# Reading a minibinder interface, side chain by side chain

The target is an anti-anti-sigma factor from Pseudomonas.

Target sequence: MSTQAHLGEKVPGVMTLSGLLDHQTTVSLRQEGQRYIQQSSTDVIVIDCAGVERSNSAGLSLLLSFQRDVLQAGKKLEVWNLPADMKQIASVSGLLDILPLSH

Starting minibinder: MTEEELIEEQRELIEISFLVARRFLKLNGKGKPSEKLLEYYLKAAEEYYDKGEIPEAYSTISKGMDVLRKMIFFPEN

Modelled complex:
């Protein structure tokens, strides 16, 4: 079972992440998210991070992997409510400009 | 999830974690002790990855990424 991290859907095309993102929970969330992105009928996929309570650096790697999935499916990505520690890691790694932040 | 599927998901996350760690070190590297620890984990994870030992590579780079996070939020100078 997941250790308190969950992937869900708010409305069609809006995938939610919630709970504690760590190196173990992100592996299963990657598979779930990839499947959602591939099966969604929408042209834009939103990843809403408002429910993320705590994340280590694994969360950024997960989001970047979803960006690859969305682009490979020929869709567009938006990221909402990016947690502050992920944003800072992306900033100092020179990756902030490649994340499509709309909120 | 089958073992093969788990390993494939780990492989994907490893490659992205390598990207993040390498870019961090390129842009911020000053030779400080925590940066050397990150370099150590990155090199060790790359060796596991090159040998096809994916769960070991994932565990190792995860430790490196935790060092990276600590450098950002608890900097040494």
């Amino acid at each position: 079972m997941s250790t308190q991290a969950h992937l869900g859907e708010k409305v069609p095309g809006v995938m939610t992440l919630s709970g504690l993102l760590d190196h173990q929970t992100t592996v299963s969330l990657r598979q779930e998210g990839q499947r959602y992105i591939q099966q969604s009928s929408t042209d834009v996929i939103v990843i809403d991070c408002a429910g993320v309570e705590r994340s280590n650096s694994a969360g950024l790697s997960l989001l970047l992997s979803f960006q690859r999935d969305v682009l490979q499916a020929g869709k567009k990505l938006e990221v909402w409510n990016l947690p502050a520690d992920m944003k800072q890691i992306a900033s100092v790694s020179g990756l902030l400009d490649i994340l499509p932040l709309s909120h | 999830m089958t073992e093969e599927e788990l390993i494939e998901e780990q492989r994907e996350l490893i490659e992205i974690s390598f990207l993040v760690a390498r870019r961090f070190l390129k842009l911020n590297g000053k030779g400080k002790p925590s940066e050397k620890l990150l370099e150590y984990y990155l090199k060790a994870a790359e060796e596991y990855y090159d040998k096809g030992e994916i769960p070991e590579a994932y565990s190792t780079i995860s430790k490196g990424m935790d060092v990276l996070r600590k450098m950002i939020f608890f900097p040494e100078n």

All structures and binding effects below are computed predictions, and experiments might tell a different story.

## 1. L27K and S62E

The first candidate puts charges in place of binder Leu27 and Ser62. The leucine rests against target Ser93, while the serine hydrogen-bonds to target His23.

Predicted affinity is essentially unchanged, so the starting design remains the parent sequence, the one later changes build on. Lys27 bonds to the backbone of target Ser91 and Glu62 holds His23, but binder Met65 and Asp66 lose hydrogen bonds. The gains and losses may cancel.

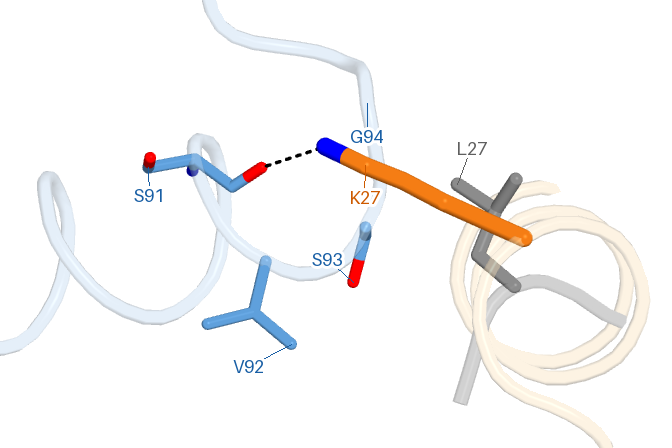
L27K beside target Ser91 to Gly94, with the old side chain gray, the new one orange and target residues blue. Throughout, dashed lines are the polar contacts of just the one model drawn; only those that persist from model to model count as bonds in the text.

## 2. F24V

Binder Phe24, whose ring lies against target Val92, becomes valine.

This is predicted to weaken binding. No reliable bound structure emerges, but valine probably lacks the reach to cover that hydrophobic spot.

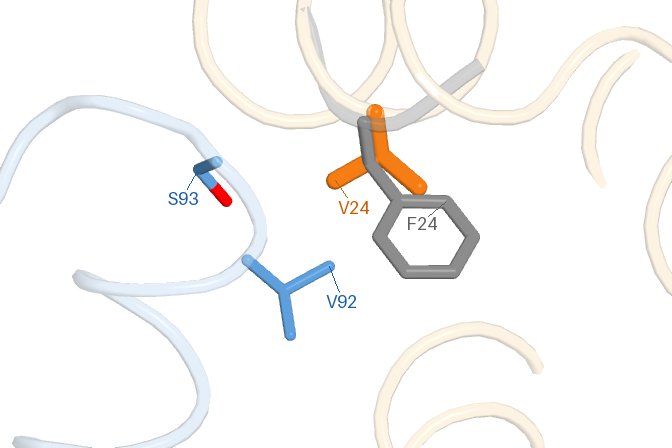
F24V near target Val92 and Ser93.

## 3. L27V

Valine replaces binder Leu27, the neighbor of target Ser93.

Predicted affinity decreases, and the binder's placement is uncertain. Since lysine is tolerated here, shape may matter more than hydrophobicity: valine is short and branches next to the backbone, which suits a helix poorly.

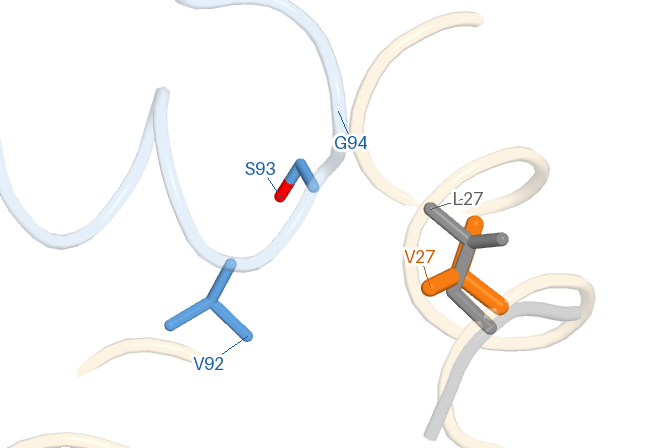
L27V alongside target Val92, Ser93 and Gly94.

## 4. M1Y and M65F

Two binder methionines turn aromatic. Met1 touches target Ser28 and Gln31, and Met65 meets target Ser57 through packing and a backbone hydrogen bond.

The pair is predicted to weaken binding. Rigid rings may fit less easily than flexible methionines, though without a dependable structure or separate changes, neither can be singled out.

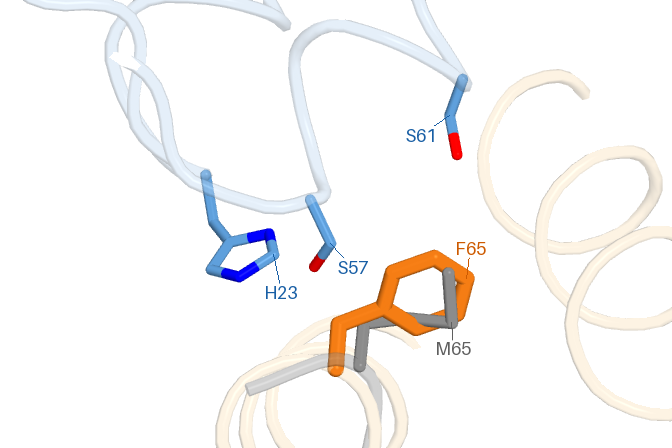
M65F overlaid on the parent sequence's pose, near target His23, Ser57 and Ser61.

## 5. E12G

Glycine removes the side chain of binder Glu12, which leans on target Arg30 and forms a salt bridge with target Arg68.

Predicted affinity holds steady, and the change is not kept. Gly12 hardly reaches either arginine, and binder Ser62 loses its hydrogen bonds to target His23. The salt bridge seems dispensable, as is common when water competes for the charges.

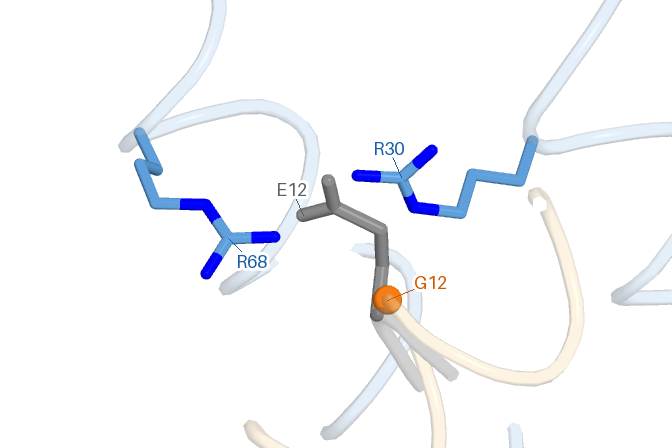
E12G facing target Arg30 and Arg68.

## 6. F24W and Y58S

This candidate enlarges binder Phe24, next to target Val92. It also shrinks binder Tyr58, which touches target Val27 and hydrogen-bonds to target Thr26 and the His23 backbone.

Predicted affinity decreases sharply, leaving no trustworthy bound arrangement. Tryptophan may crowd its site, serine may leave a gap, or both.

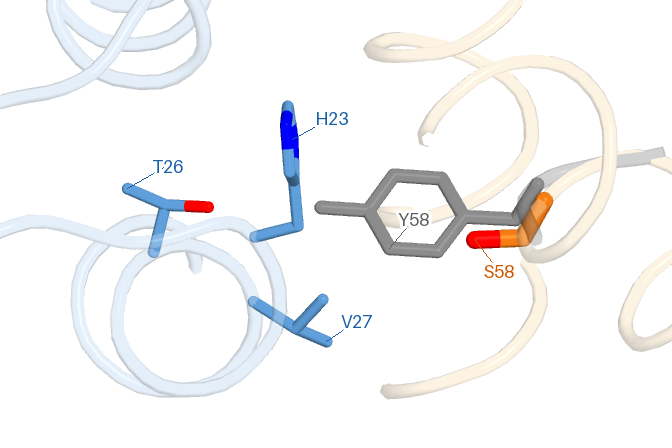
Y58S superimposed on the parent sequence's pose, by target His23, Thr26 and Val27.

## 7. V20F and R23A

Binder Val20, against target Leu60 and Leu95, becomes phenylalanine. Binder Arg23, which touches Leu95 and bonds to the target backbone at Ser93 and Gly94, becomes alanine.

Together they are predicted to weaken binding. The new contacts are uncertain, but an oversized ring and lost hydrogen bonds are both plausible causes.

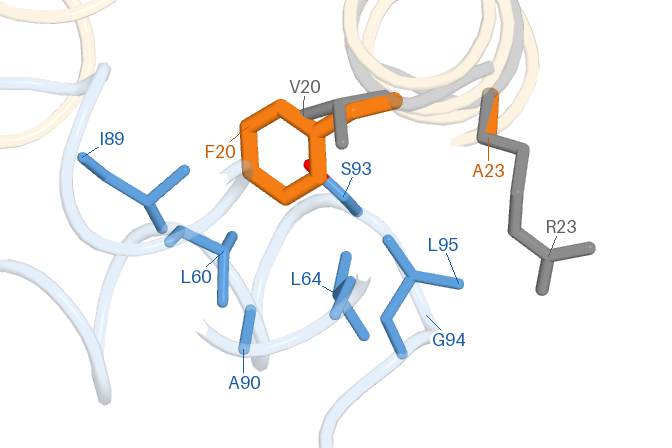
V20F and R23A laid onto the parent sequence's pose, near target Leu60, Ser93, Gly94 and Leu95.

## 8. L13Q and R69S

Glutamine replaces binder Leu13, which nestles among target Val27, Arg30 and Ser61. Serine replaces binder Arg69, which touches target Asn56, bonds to the Ser55 backbone and pairs with Asp85.

Predicted affinity decreases, and the complex cannot be modelled with confidence. Burying a polar amide in leucine's place is a likely cost, although the arginine's share is unknown.

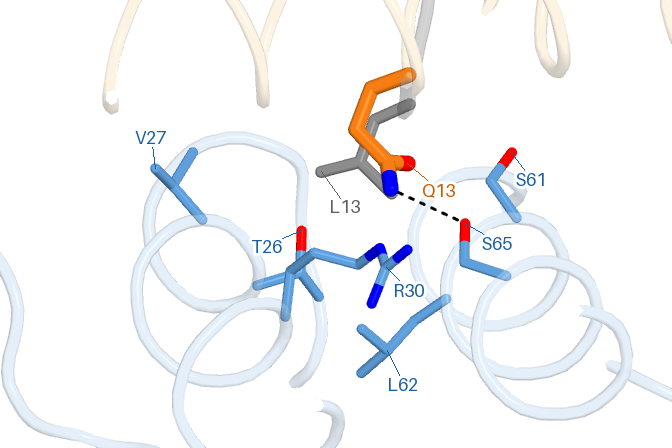
L13Q among target Thr26, Val27, Arg30 and Ser61.

## 9. L27I and N28G

Binder Leu27, beside target Ser93, becomes isoleucine. Binder Asn28, hydrogen-bonded to the backbone of target Val92, becomes glycine.

These changes are predicted to weaken binding, so the starting design is still the parent sequence. The bound geometry is unclear. Isoleucine branches early like valine, while glycine loosens helices and has no side chain to bond with, so either could contribute.

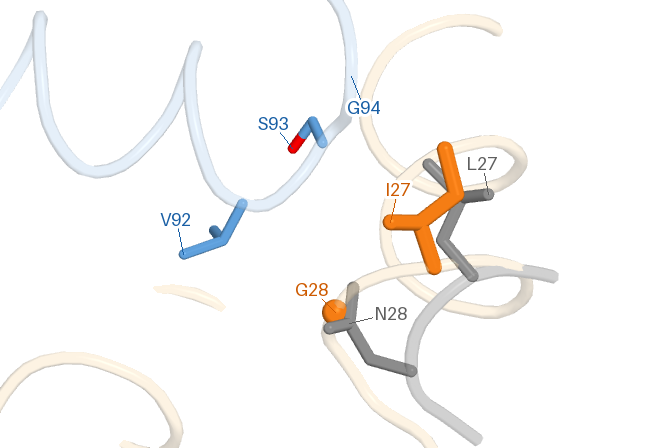
L27I and N28G next to target Val92, Ser93 and Gly94.

## 10. E9N and V20I

Binder Glu9, which touches target Gln31 and forms a salt bridge with Arg30, becomes asparagine. Binder Val20 gains a carbon beside target Leu60 and Leu95.

Predicted affinity increases greatly, and this candidate becomes the parent sequence. Ile20 keeps both leucines and also reaches target Leu64, while Asn9 simply rests against Arg30. Fuller coverage of the leucine patch is the likeliest explanation, though neither change is tested alone.

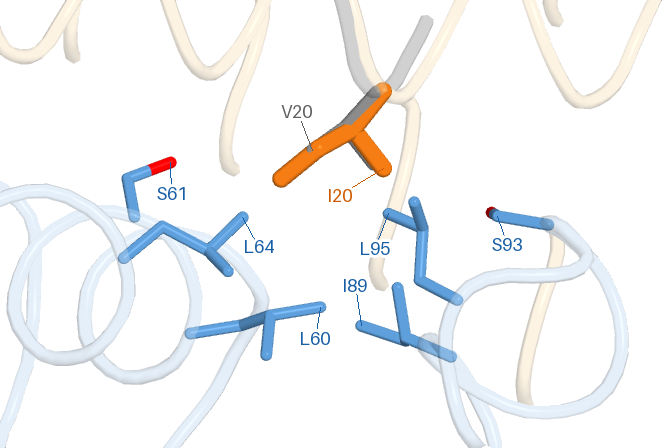
V20I amid target Leu60, Leu64 and Leu95.

## 11. E12A and I16A

Two binder residues shrink to alanine. Glu12 now pairs with target Arg30 and Arg68, and Ile16 contacts target Ser61, Leu64, Ser65 and Arg68.

The combination is predicted to strengthen binding, and both changes carry forward. Ala12 touches only Arg30 and Ala16 only Ser61, while binder Asn9 gains a hydrogen bond to Arg30. Contacts alone do not clearly explain the gain. Alanine may stabilize the helix or let it sit more comfortably.

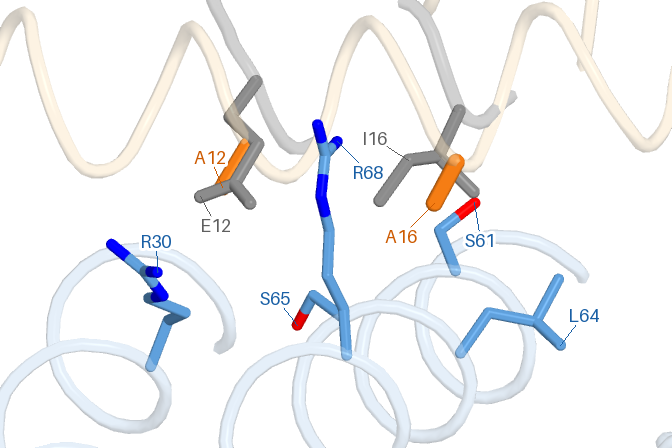
E12A and I16A opposite target Arg30, Ser61, Leu64, Ser65 and Arg68.

## 12. R69D

This change reverses the charge of binder Arg69, which in the current parent sequence touches only target Asn56.

Predicted affinity increases, giving a new parent sequence. Asp69 keeps that contact and hydrogen-bonds to the side chain and backbone of target Ser57. That serine begins a helix, where free backbone NH groups tend to welcome a negative charge, which probably explains the preference.

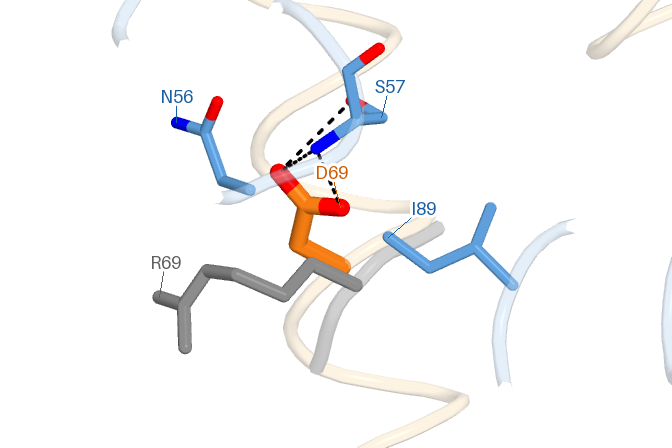
R69D with target Asn56, Ser57 and Ile89.

## 13. N9Q and L68K

Binder Asn9, bonded to target Arg30 and the Gln31 backbone, lengthens to glutamine. Binder Leu68, which only grazes target Ser57 and Ile89, becomes lysine.

Predicted binding stays about level, and neither change is kept. Gln9 adds a hydrogen bond to target Gln34, and Lys68 bonds to target Ser57 and Ser93. However, binder Leu19 and Arg23 lose contact with target Leu95, perhaps offsetting the polar gains.

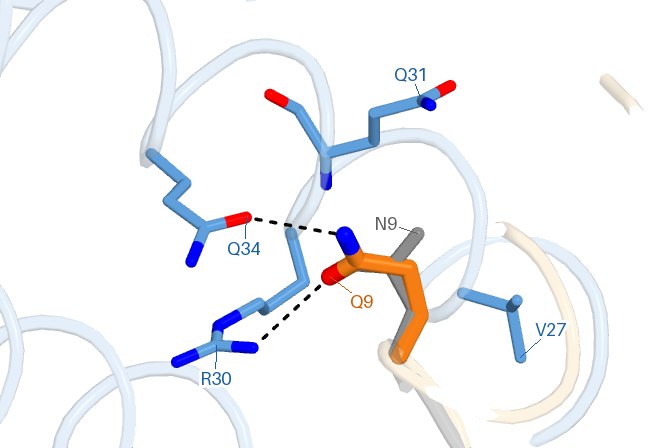
N9Q near target Arg30, Gln31 and Gln34.

## 14. I7K and A12P

Lysine replaces binder Ile7, which has no lasting contact with the target. Proline replaces binder Ala12, next to target Arg30.

There is no appreciable shift in predicted affinity, so the parent sequence stands. Lys7 stays out of the interface and Pro12 still meets Arg30, though binder Glu5 and Asn9 lose hydrogen bonds. Proline usually disrupts helices, and the contacts do not explain its tolerance here.

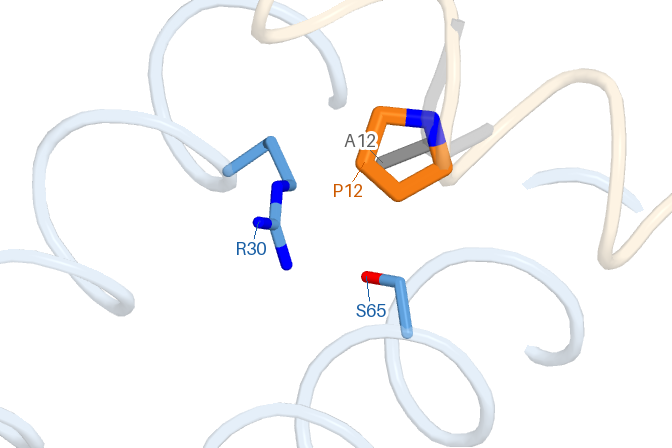
A12P beside target Arg30 and Ser65.

## 15. N9Y and F73S

Tyrosine takes over from binder Asn9, the partner of target Arg30 and Gln31. Serine replaces binder Phe73, which lies across target Asp85, Gln88 and Ile89.

This pair is predicted to weaken binding severely. Tyr9 keeps the packing without the hydrogen bonds, and Ser73 makes no consistent contact. Uncovering the patch around Ile89 may be costly, but the two effects cannot be separated.

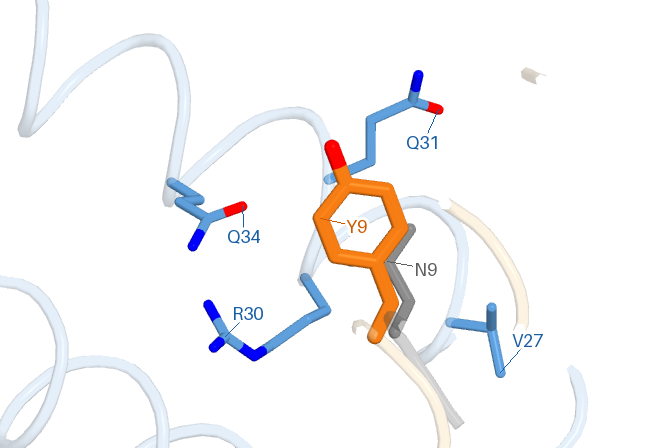
N9Y facing target Val27, Arg30, Gln31 and Gln34.

## 16. R23N and Y58F

Binder Arg23, which touches target Leu95 and bonds to the Gly94 backbone, becomes asparagine. Binder Tyr58, against target Val27 and bonded to the His23 backbone, loses its hydroxyl.

Predicted affinity is much the same, and the parent sequence is retained. Asn23 scarcely reaches the target, while Phe58 sits against His23 and Val27. This suggests that the ring matters more than either lost hydrogen bond.

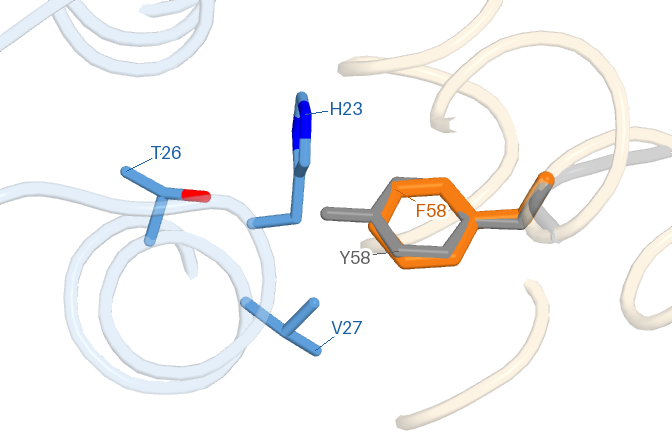
Y58F alongside target His23, Thr26 and Val27.

## What this target wants

Candidate 12 is the best overall. It carries E9N, E12A, I16A, V20I and R69D, and has a confidently modelled interface with far higher predicted affinity than the start.

Final sequence: MTEEELIENQRALIEASFLIARRFLKLNGKGKPSEKLLEYYLKAAEEYYDKGEIPEAYSTISKGMDVLDKMIFFPEN

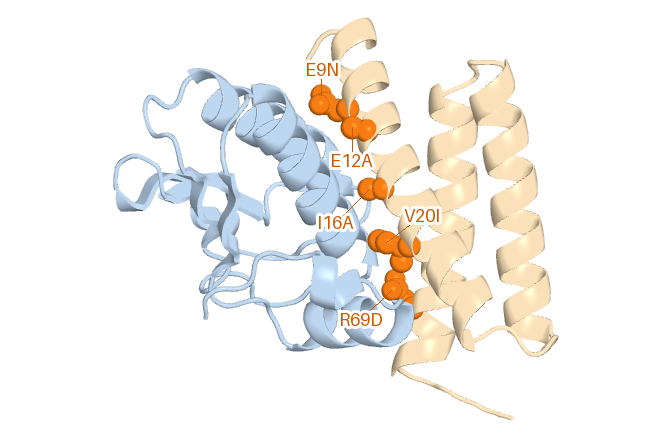
The final complex, with the target pale blue, the binder pale orange and side chains that differ from the start as orange spheres.

On the binder's first helix, the predictions favor a medium-sized hydrophobic residue, Ile20, against target Leu60, Leu64 and Leu95. It comes with a neutral amide at binder position 9 and small side chains at 12 and 16, all supported by paired changes. The predictions also favor keeping binder Phe24 over target Val92, a longer side chain at 27, and probably binder Leu13.

On the third helix, they favor a short acidic residue, Asp69, at target Ser57. Aromatic rings at binder positions 58 and 73, covering target Val27 and Ile89 respectively, appear worth keeping.

The predictions argue against valine at binder positions 24 and 27 and, less certainly, against a bulky ring at 20 or serine at 58 or 73. Overall, well-fitted packing and well-placed hydrogen bonds seem to count for more than simply adding polar contacts.